# Shaping a Nanobody Interface Against an ASCH Domain Protein

Target, an ASCH domain-containing protein from Caldilineaceae: MRIVNRRTVIAKHGHADEAVKLLKGGEIVSRVYRSHYGTFDAVALEVEFESVEAMERGWAEWGATAEAEQFMKRWVEITEPGGTNEVWILE

Starting nanobody: QVQLVESGGGSVQAGGSLRLSCAASGSTDSIYAMGWFRQAPGKEREGVAALRIDFGSTYYADSVKGRFTVSLDNAKNTVYLQMNSLKPEDTALYYCAAETKPNMFLLRPSYYDYWGQGTQVTVSA

In silico complex, binder last:
């Protein structure tokens, strides 16, 4: 069951451009979005997986990398806590 | 189902250039990504450069950034690896690979379903 994992956060004021650059600069195969109409400073990442099981393995594998550690150091500084974490089925 | 044929390997002196080609045939509509991997004697196979077919994103190992370029000829289902400023440490057997499932990482060999036979690249000092 192919899925898309969409993760959305709010960038802190003045940091939306950097949040987009961080998401695009990593090794994760993804699509990156910025809100045009709707919630101000919202930034989203979408990653496609062949299953929920593949998604869980993929994020665990990423979380164990040095790149993820460096990403998180800056990420927490430029984004608001919270956001949404969605899974959508590709029909 | 997918067949991959590499070409363009050879010997070159340090500082030189080579261009590798990989032609895909068979069920090519199912390919999500194509990549180049290499294996030196006594070492594990490592990712070099890869490209997502549907939106053209490229990914490179740190050791080759700025020197190597991966590209795709859509009409021929052929991916290229342009290797410039070659160094002796680039000496390896170079493999083309294809994946037919969505994958979070493109430079990990374990995610690729189909592999070519490899082409040797030798860089002398």

The target site comprises a loop from Gly26 to Ser30, strand residues Arg31 and Val47 to Phe49, a helix bearing Gly58, Trp59, Glu61 and Trp62, and nearby Arg2, Glu50 and Leu90. Numbering is sequential along each chain, without an antibody scheme. Every structure and binding effect described here is computed rather than measured.

Each step edits the template, meaning the best nanobody so far, and is judged against it. Edits come in pairs, so neither alone can be credited with an outcome.

## The Gly26–Ser30 loop and neighbouring Arg31

Step 1 is Phe55→Tyr + Leu106→Trp. In CDR2, Phe55 grazes target Val29, Ser30 and Arg31; in CDR3, Leu106 rests on target Val29. The predicted outcome is a gain, and both edits enter the template. Tyr55 settles against target Arg31, while Trp106 covers target Glu27 and Val29 and forms a backbone-to-backbone hydrogen bond with Glu27. Broader coverage probably helps.

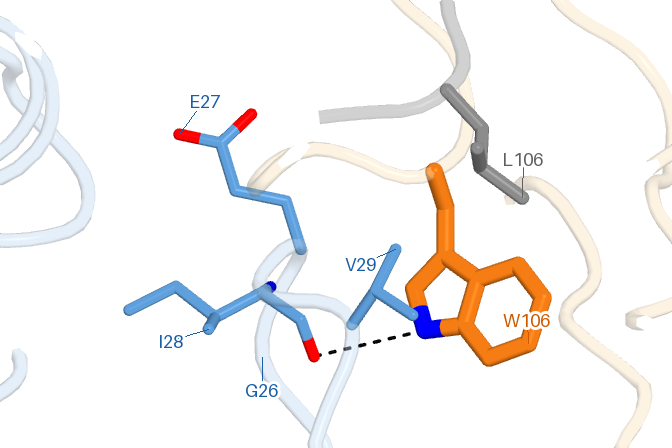
Leu106→Trp beside target Gly26 to Val29, with the old side chain gray, the new one orange and the target blue. The close-ups each come from a single predicted structure, whose polar contacts are dashed; the description keeps to bonds found in a majority of the models.

Step 2, Tyr55→Glu + Trp106→Val, replaces the rings lying on target Arg31 and on Glu27 and Val29. This variant is predicted to bind more weakly than the template. No reliable binding arrangement emerges. Glutamate could in principle pair with arginine, but losing both aromatic surfaces may cost more.

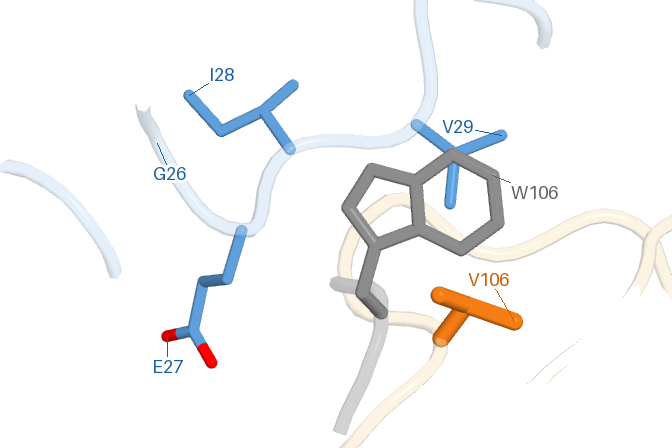
Trp106→Val beside target Gly26 to Val29.

For step 3, consider Tyr55→His + Tyr111→Glu, affecting the contact with target Arg31 and a CDR3 hydrogen bond to target Glu61. Modelled binding improves, and both edits are kept. His55 still lies against target Arg31, Glu111 finds no lasting partner, and binder Pro102 reaches target Arg2. The contacts do not readily explain the gain.

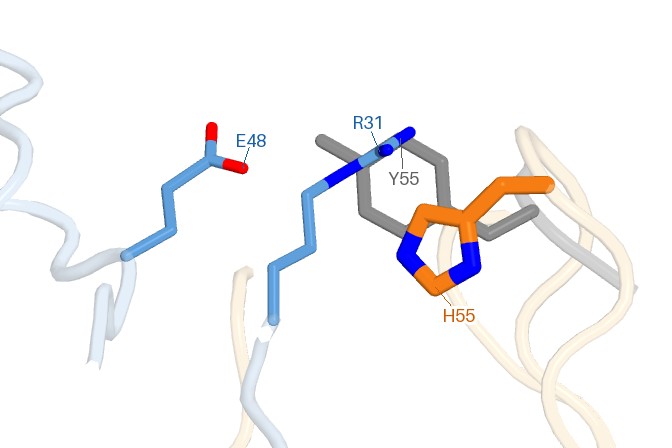
Tyr55→His beside target Arg31 and Glu48.

## The hydrophobic patch and the helix

Step 4 is Arg52→His + Met104→Asp. Arg52, in CDR2, touches target Val29, close to the like-charged Arg31. Met104, in CDR3, nestles among target Ile28, Phe49, Gly58 and Trp59, its backbone hydrogen-bonded to that of Val29. The computed outcome is a large loss. The complex cannot be modelled with confidence, plausibly because burying a carboxylate among nonpolar residues is costly.

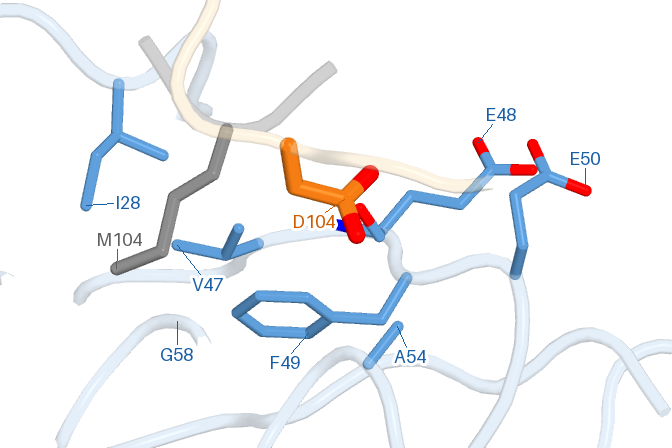
Met104→Asp beside target Ile28, Val47, Phe49 and Gly58.

Step 5 is Tyr59→Lys + Phe105→His. The binder's Tyr59, in CDR2, covers target Gly26 and Glu27; Phe105, in CDR3, meets target Glu27, Ile28 and Trp62. The variant is expected to bind far more weakly. Its placement is uncertain, perhaps because both replacements offer less nonpolar surface.

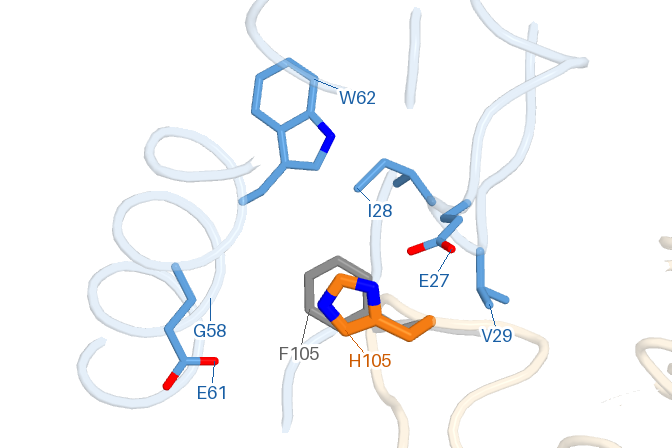
Phe105→His beside target Glu27, Ile28 and Trp62.

In step 6, consider Phe105→Asn + Trp106→Ile. Together the old rings span target Glu27 to Val29 and Trp62, and Trp106 hydrogen-bonds to the loop's backbone. Predicted binding worsens sharply. No dependable complex results; the shorter side chains probably leave the loop poorly covered.

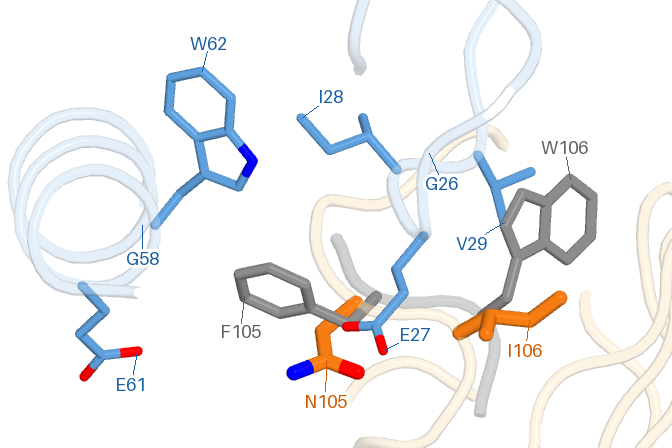
Phe105→Asn + Trp106→Ile beside target Glu27 to Val29 and Trp62.

## The charged rim and the strand edge

Step 7 is Arg52→Lys + Arg108→Lys. Arg52 leans on target Val29, while Arg108, in CDR3, forms salt bridges with target Glu27 and Glu61. The predicted outcome is a wash, so the template stands. Lys52 retains Val29, Lys108 bridges only to Glu61, and binder Asp54 pairs with target Arg31. Preserving the positive charges seems sufficient.

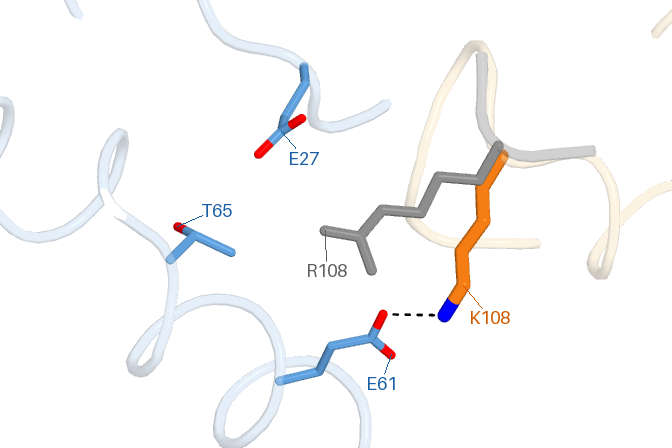
Arg108→Lys beside target Glu27, Glu61 and Thr65.

Step 8 is Pro102→Thr + Phe105→Tyr. Pro102, in CDR3, sits against target Arg2, Glu48 and Phe49, and Phe105 against target Glu27, Ile28 and Trp62. The model anticipates weaker binding. Thr102 gains a backbone hydrogen bond to Glu50 but leaves Arg2, and Tyr105 loses Trp62. The new bond apparently fails to repay the lost packing.

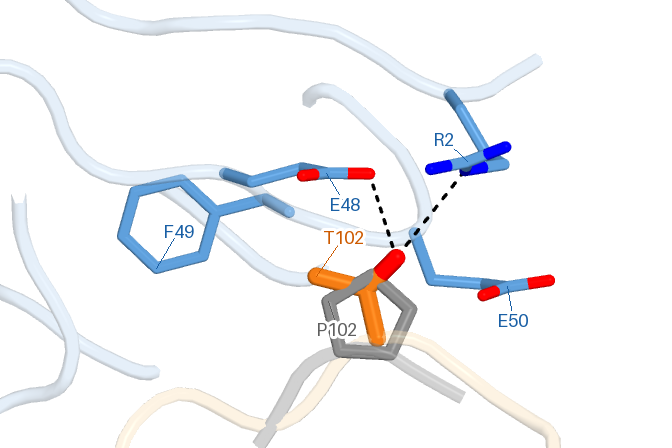
Pro102→Thr beside target Arg2 and Glu48 to Glu50.

For step 9, consider Tyr59→Trp + Lys101→Arg. Tyr59 lies over target Gly26 and Glu27, whereas Lys101, in CDR3, only brushes target Glu50. Computed binding falls steeply. With no trustworthy structure, the cause is unclear, though either larger side chain might crowd the interface.

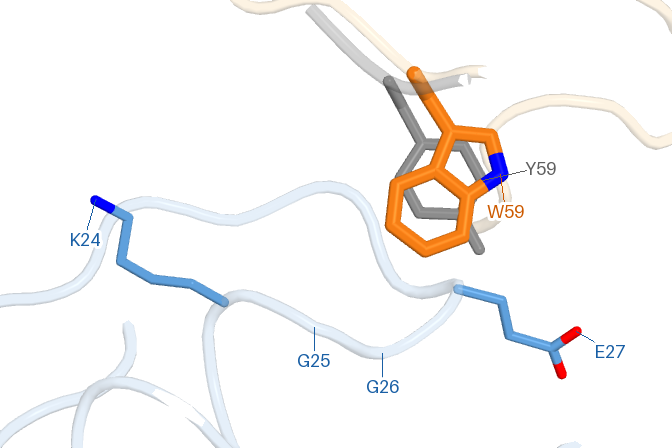
Binder Tyr59→Trp beside target Lys24 to Glu27.

Step 10 is His55→Tyr + Asn103→Ile. His55 rests on target Arg31, and Asn103, in CDR3, scarcely reaches target Val29. The predicted outcome is a large gain, and both edits join the template. Tyr55 now hydrogen-bonds to Arg31 as well as lying against it, and Ile103 gives Val29 a nonpolar partner. Since step 3 improved while removing Tyr55, Ile103 may matter more, though its effect is not isolated.

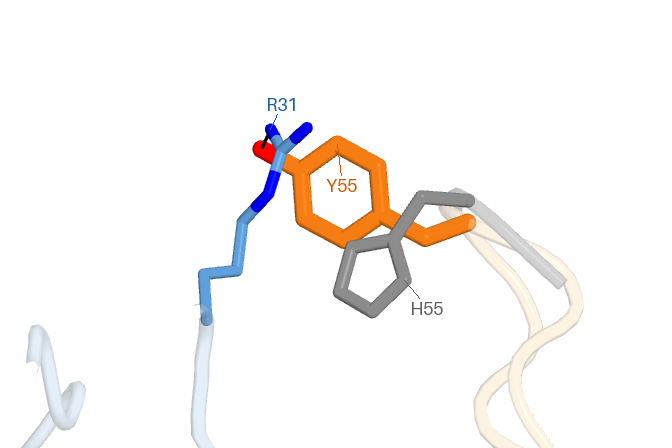
His55→Tyr beside target Arg31.

Step 11 is Tyr32→Phe + Pro102→Ala. Tyr32, in CDR1, skims target Arg2, Val29 and Glu48; Pro102 contacts target Arg2, Glu48 and Phe49. Much weaker binding is expected. The model finds no convincing fit. Alanine may cover too little of the strand, and the missing hydroxyl may contribute.

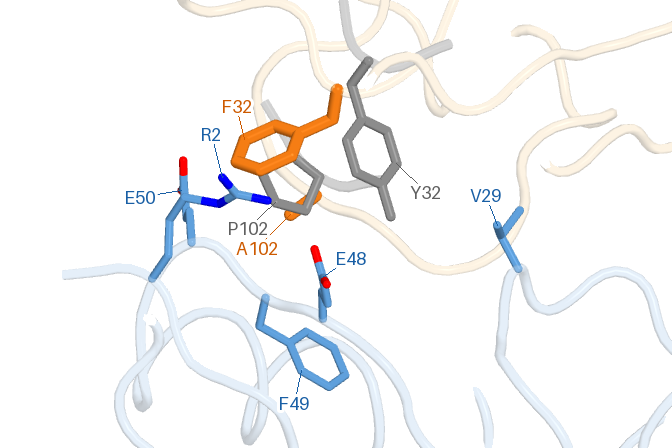
Tyr32→Phe + Pro102→Ala beside target Arg2, Val29 and Glu48 to Glu50.

## CDR3 across the helix and strand

In step 12, consider Tyr32→Gly + Phe105→Gln. Tyr32 has only glancing contacts, while Phe105 lies against target Glu27, Ile28, Glu61 and Trp62. Modelled binding deteriorates greatly. The binding geometry is again unresolved. Neutral, polar glutamine may replace the ring poorly, and glycine may loosen CDR1.

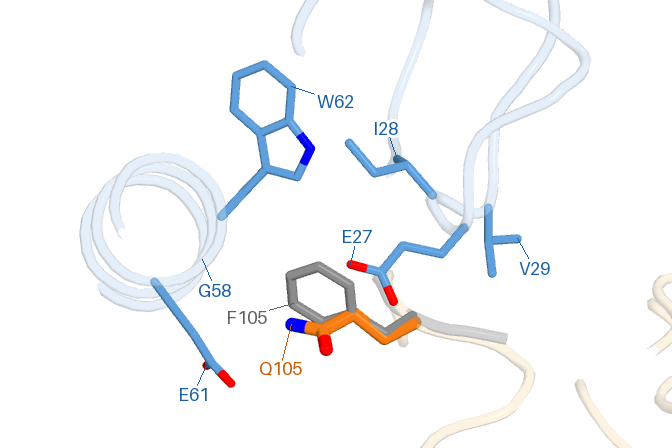
Phe105→Gln, laid onto the template's pose, beside target Glu27, Ile28, Glu61 and Trp62.

Step 13 is Tyr55→Trp + Met104→Phe. Tyr55 hydrogen-bonds to target Arg31, and Met104 occupies the patch around target Ile28, Phe49 and Trp59. The computed outcome is about even, and neither edit is kept. Phe104 additionally reaches target Val47 and Trp62, but Trp55 lacks the hydrogen bond and binder Arg108 releases target Glu27. These effects may cancel.

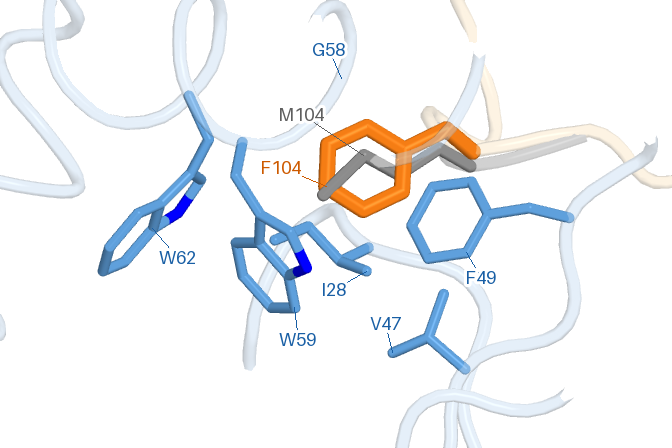
Met104→Phe beside target Ile28, Val47, Phe49, Trp59 and Trp62.

Step 14 is Pro102→Phe + Phe105→Arg. Pro102 touches target Arg2, Glu48 and Phe49, and Phe105 spans the target's loop and helix. The variant is predicted to bind more strongly and becomes the template. Phe102 extends to target Glu50 and Leu90, with a backbone hydrogen bond to Glu50. Arg105 gives up the ring's packing but takes over the salt bridge to target Glu27 from Arg108, and binder Tyr32 hydrogen-bonds to target Glu48. Wider strand coverage and complementary charge plausibly both help.

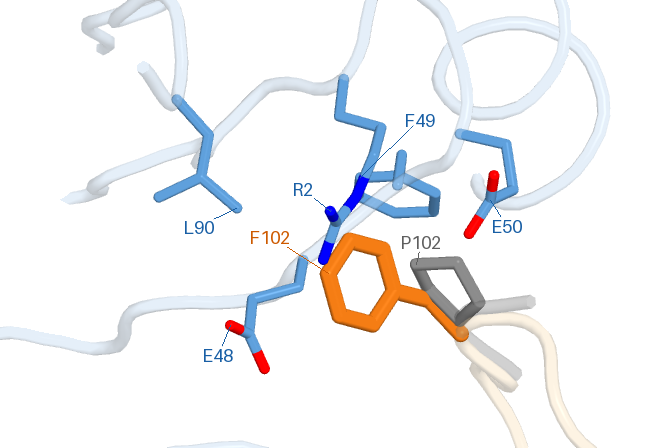
Pro102→Phe beside target Arg2, Glu48 to Glu50 and Leu90.

For step 15, consider Phe102→Ile + Arg105→Ser, replacing the ring that stretches from target Arg2 to Leu90 and the charge paired with target Glu27. Predicted binding drops markedly. Ile102 keeps the Glu50 hydrogen bond but misses Leu90, and Ser105 hardly reaches the target. Side-chain reach seems to count for more than that bond.

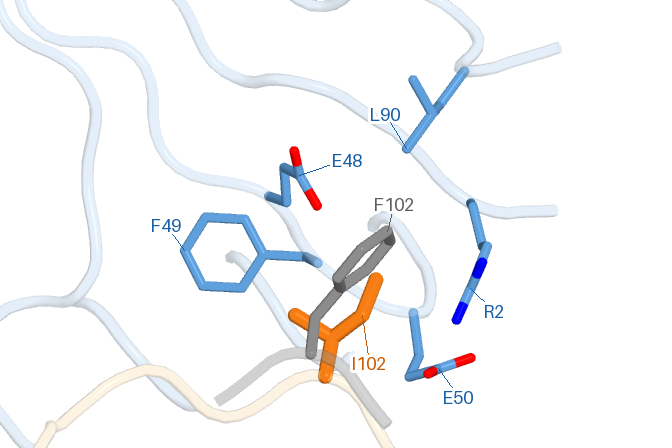
Phe102→Ile beside target Arg2, Glu48 to Glu50 and Leu90.

Step 16 is Tyr32→Lys + Arg105→Met. Tyr32 hydrogen-bonds to target Glu48, and Arg105 pairs with target Glu27. The modelled outcome is a wash, leaving the template unchanged. Lys32 sits near the like-charged target Arg2, but binder Tyr55 picks up Glu48, and Met105 lies against target Glu27 and Trp62. Nonpolar packing can apparently substitute for the salt bridge.

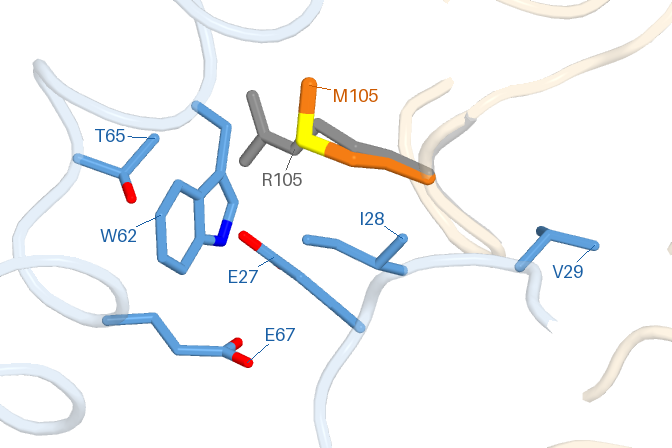
Arg105→Met beside target Glu27, Ile28 and Trp62.

## The interface as a whole

The best design comes from step 14 and carries Phe55→Tyr + Pro102→Phe + Asn103→Ile + Phe105→Arg + Leu106→Trp + Tyr111→Glu. Its interface is modelled confidently, and its predicted binding is far better than the starting nanobody's.

Final nanobody: QVQLVESGGGSVQAGGSLRLSCAASGSTDSIYAMGWFRQAPGKEREGVAALRIDYGSTYYADSVKGRFTVSLDNAKNTVYLQMNSLKPEDTALYYCAAETKFIMRWLRPSEYDYWGQGTQVTVSA

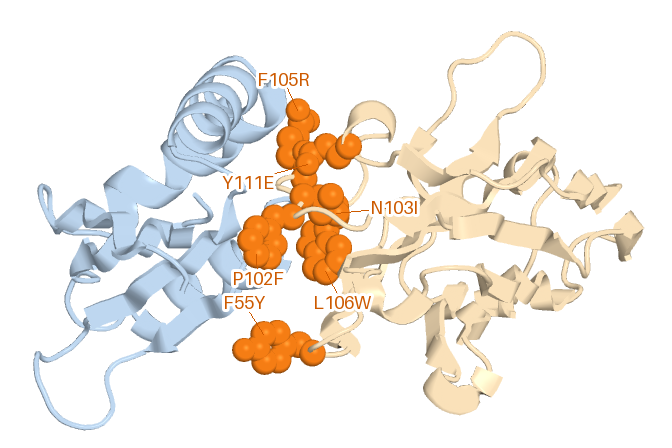
The final complex, with the target pale blue, the binder pale orange and side chains that differ from the start as orange spheres.

The predictions favor a CDR3 that covers the site broadly: phenylalanine at 102 reaching target Leu90, isoleucine at 103 on target Val29, methionine or phenylalanine at 104 in the hydrophobic patch, and tryptophan at 106 along the loop. Position 105 suits arginine paired with target Glu27, or methionine or phenylalanine reaching target Trp62. Position 108 suits a positive charge facing target Glu61. In CDR2, they favor a ring at 55 against target Arg31, with tyrosine retained at 59.

They disfavor acids at 55 and 104, smaller aliphatic residues at 106, alanine, threonine or isoleucine at 102, and serine, asparagine, glutamine, histidine or tyrosine at 105. Each preference is inferred from paired edits and remains provisional.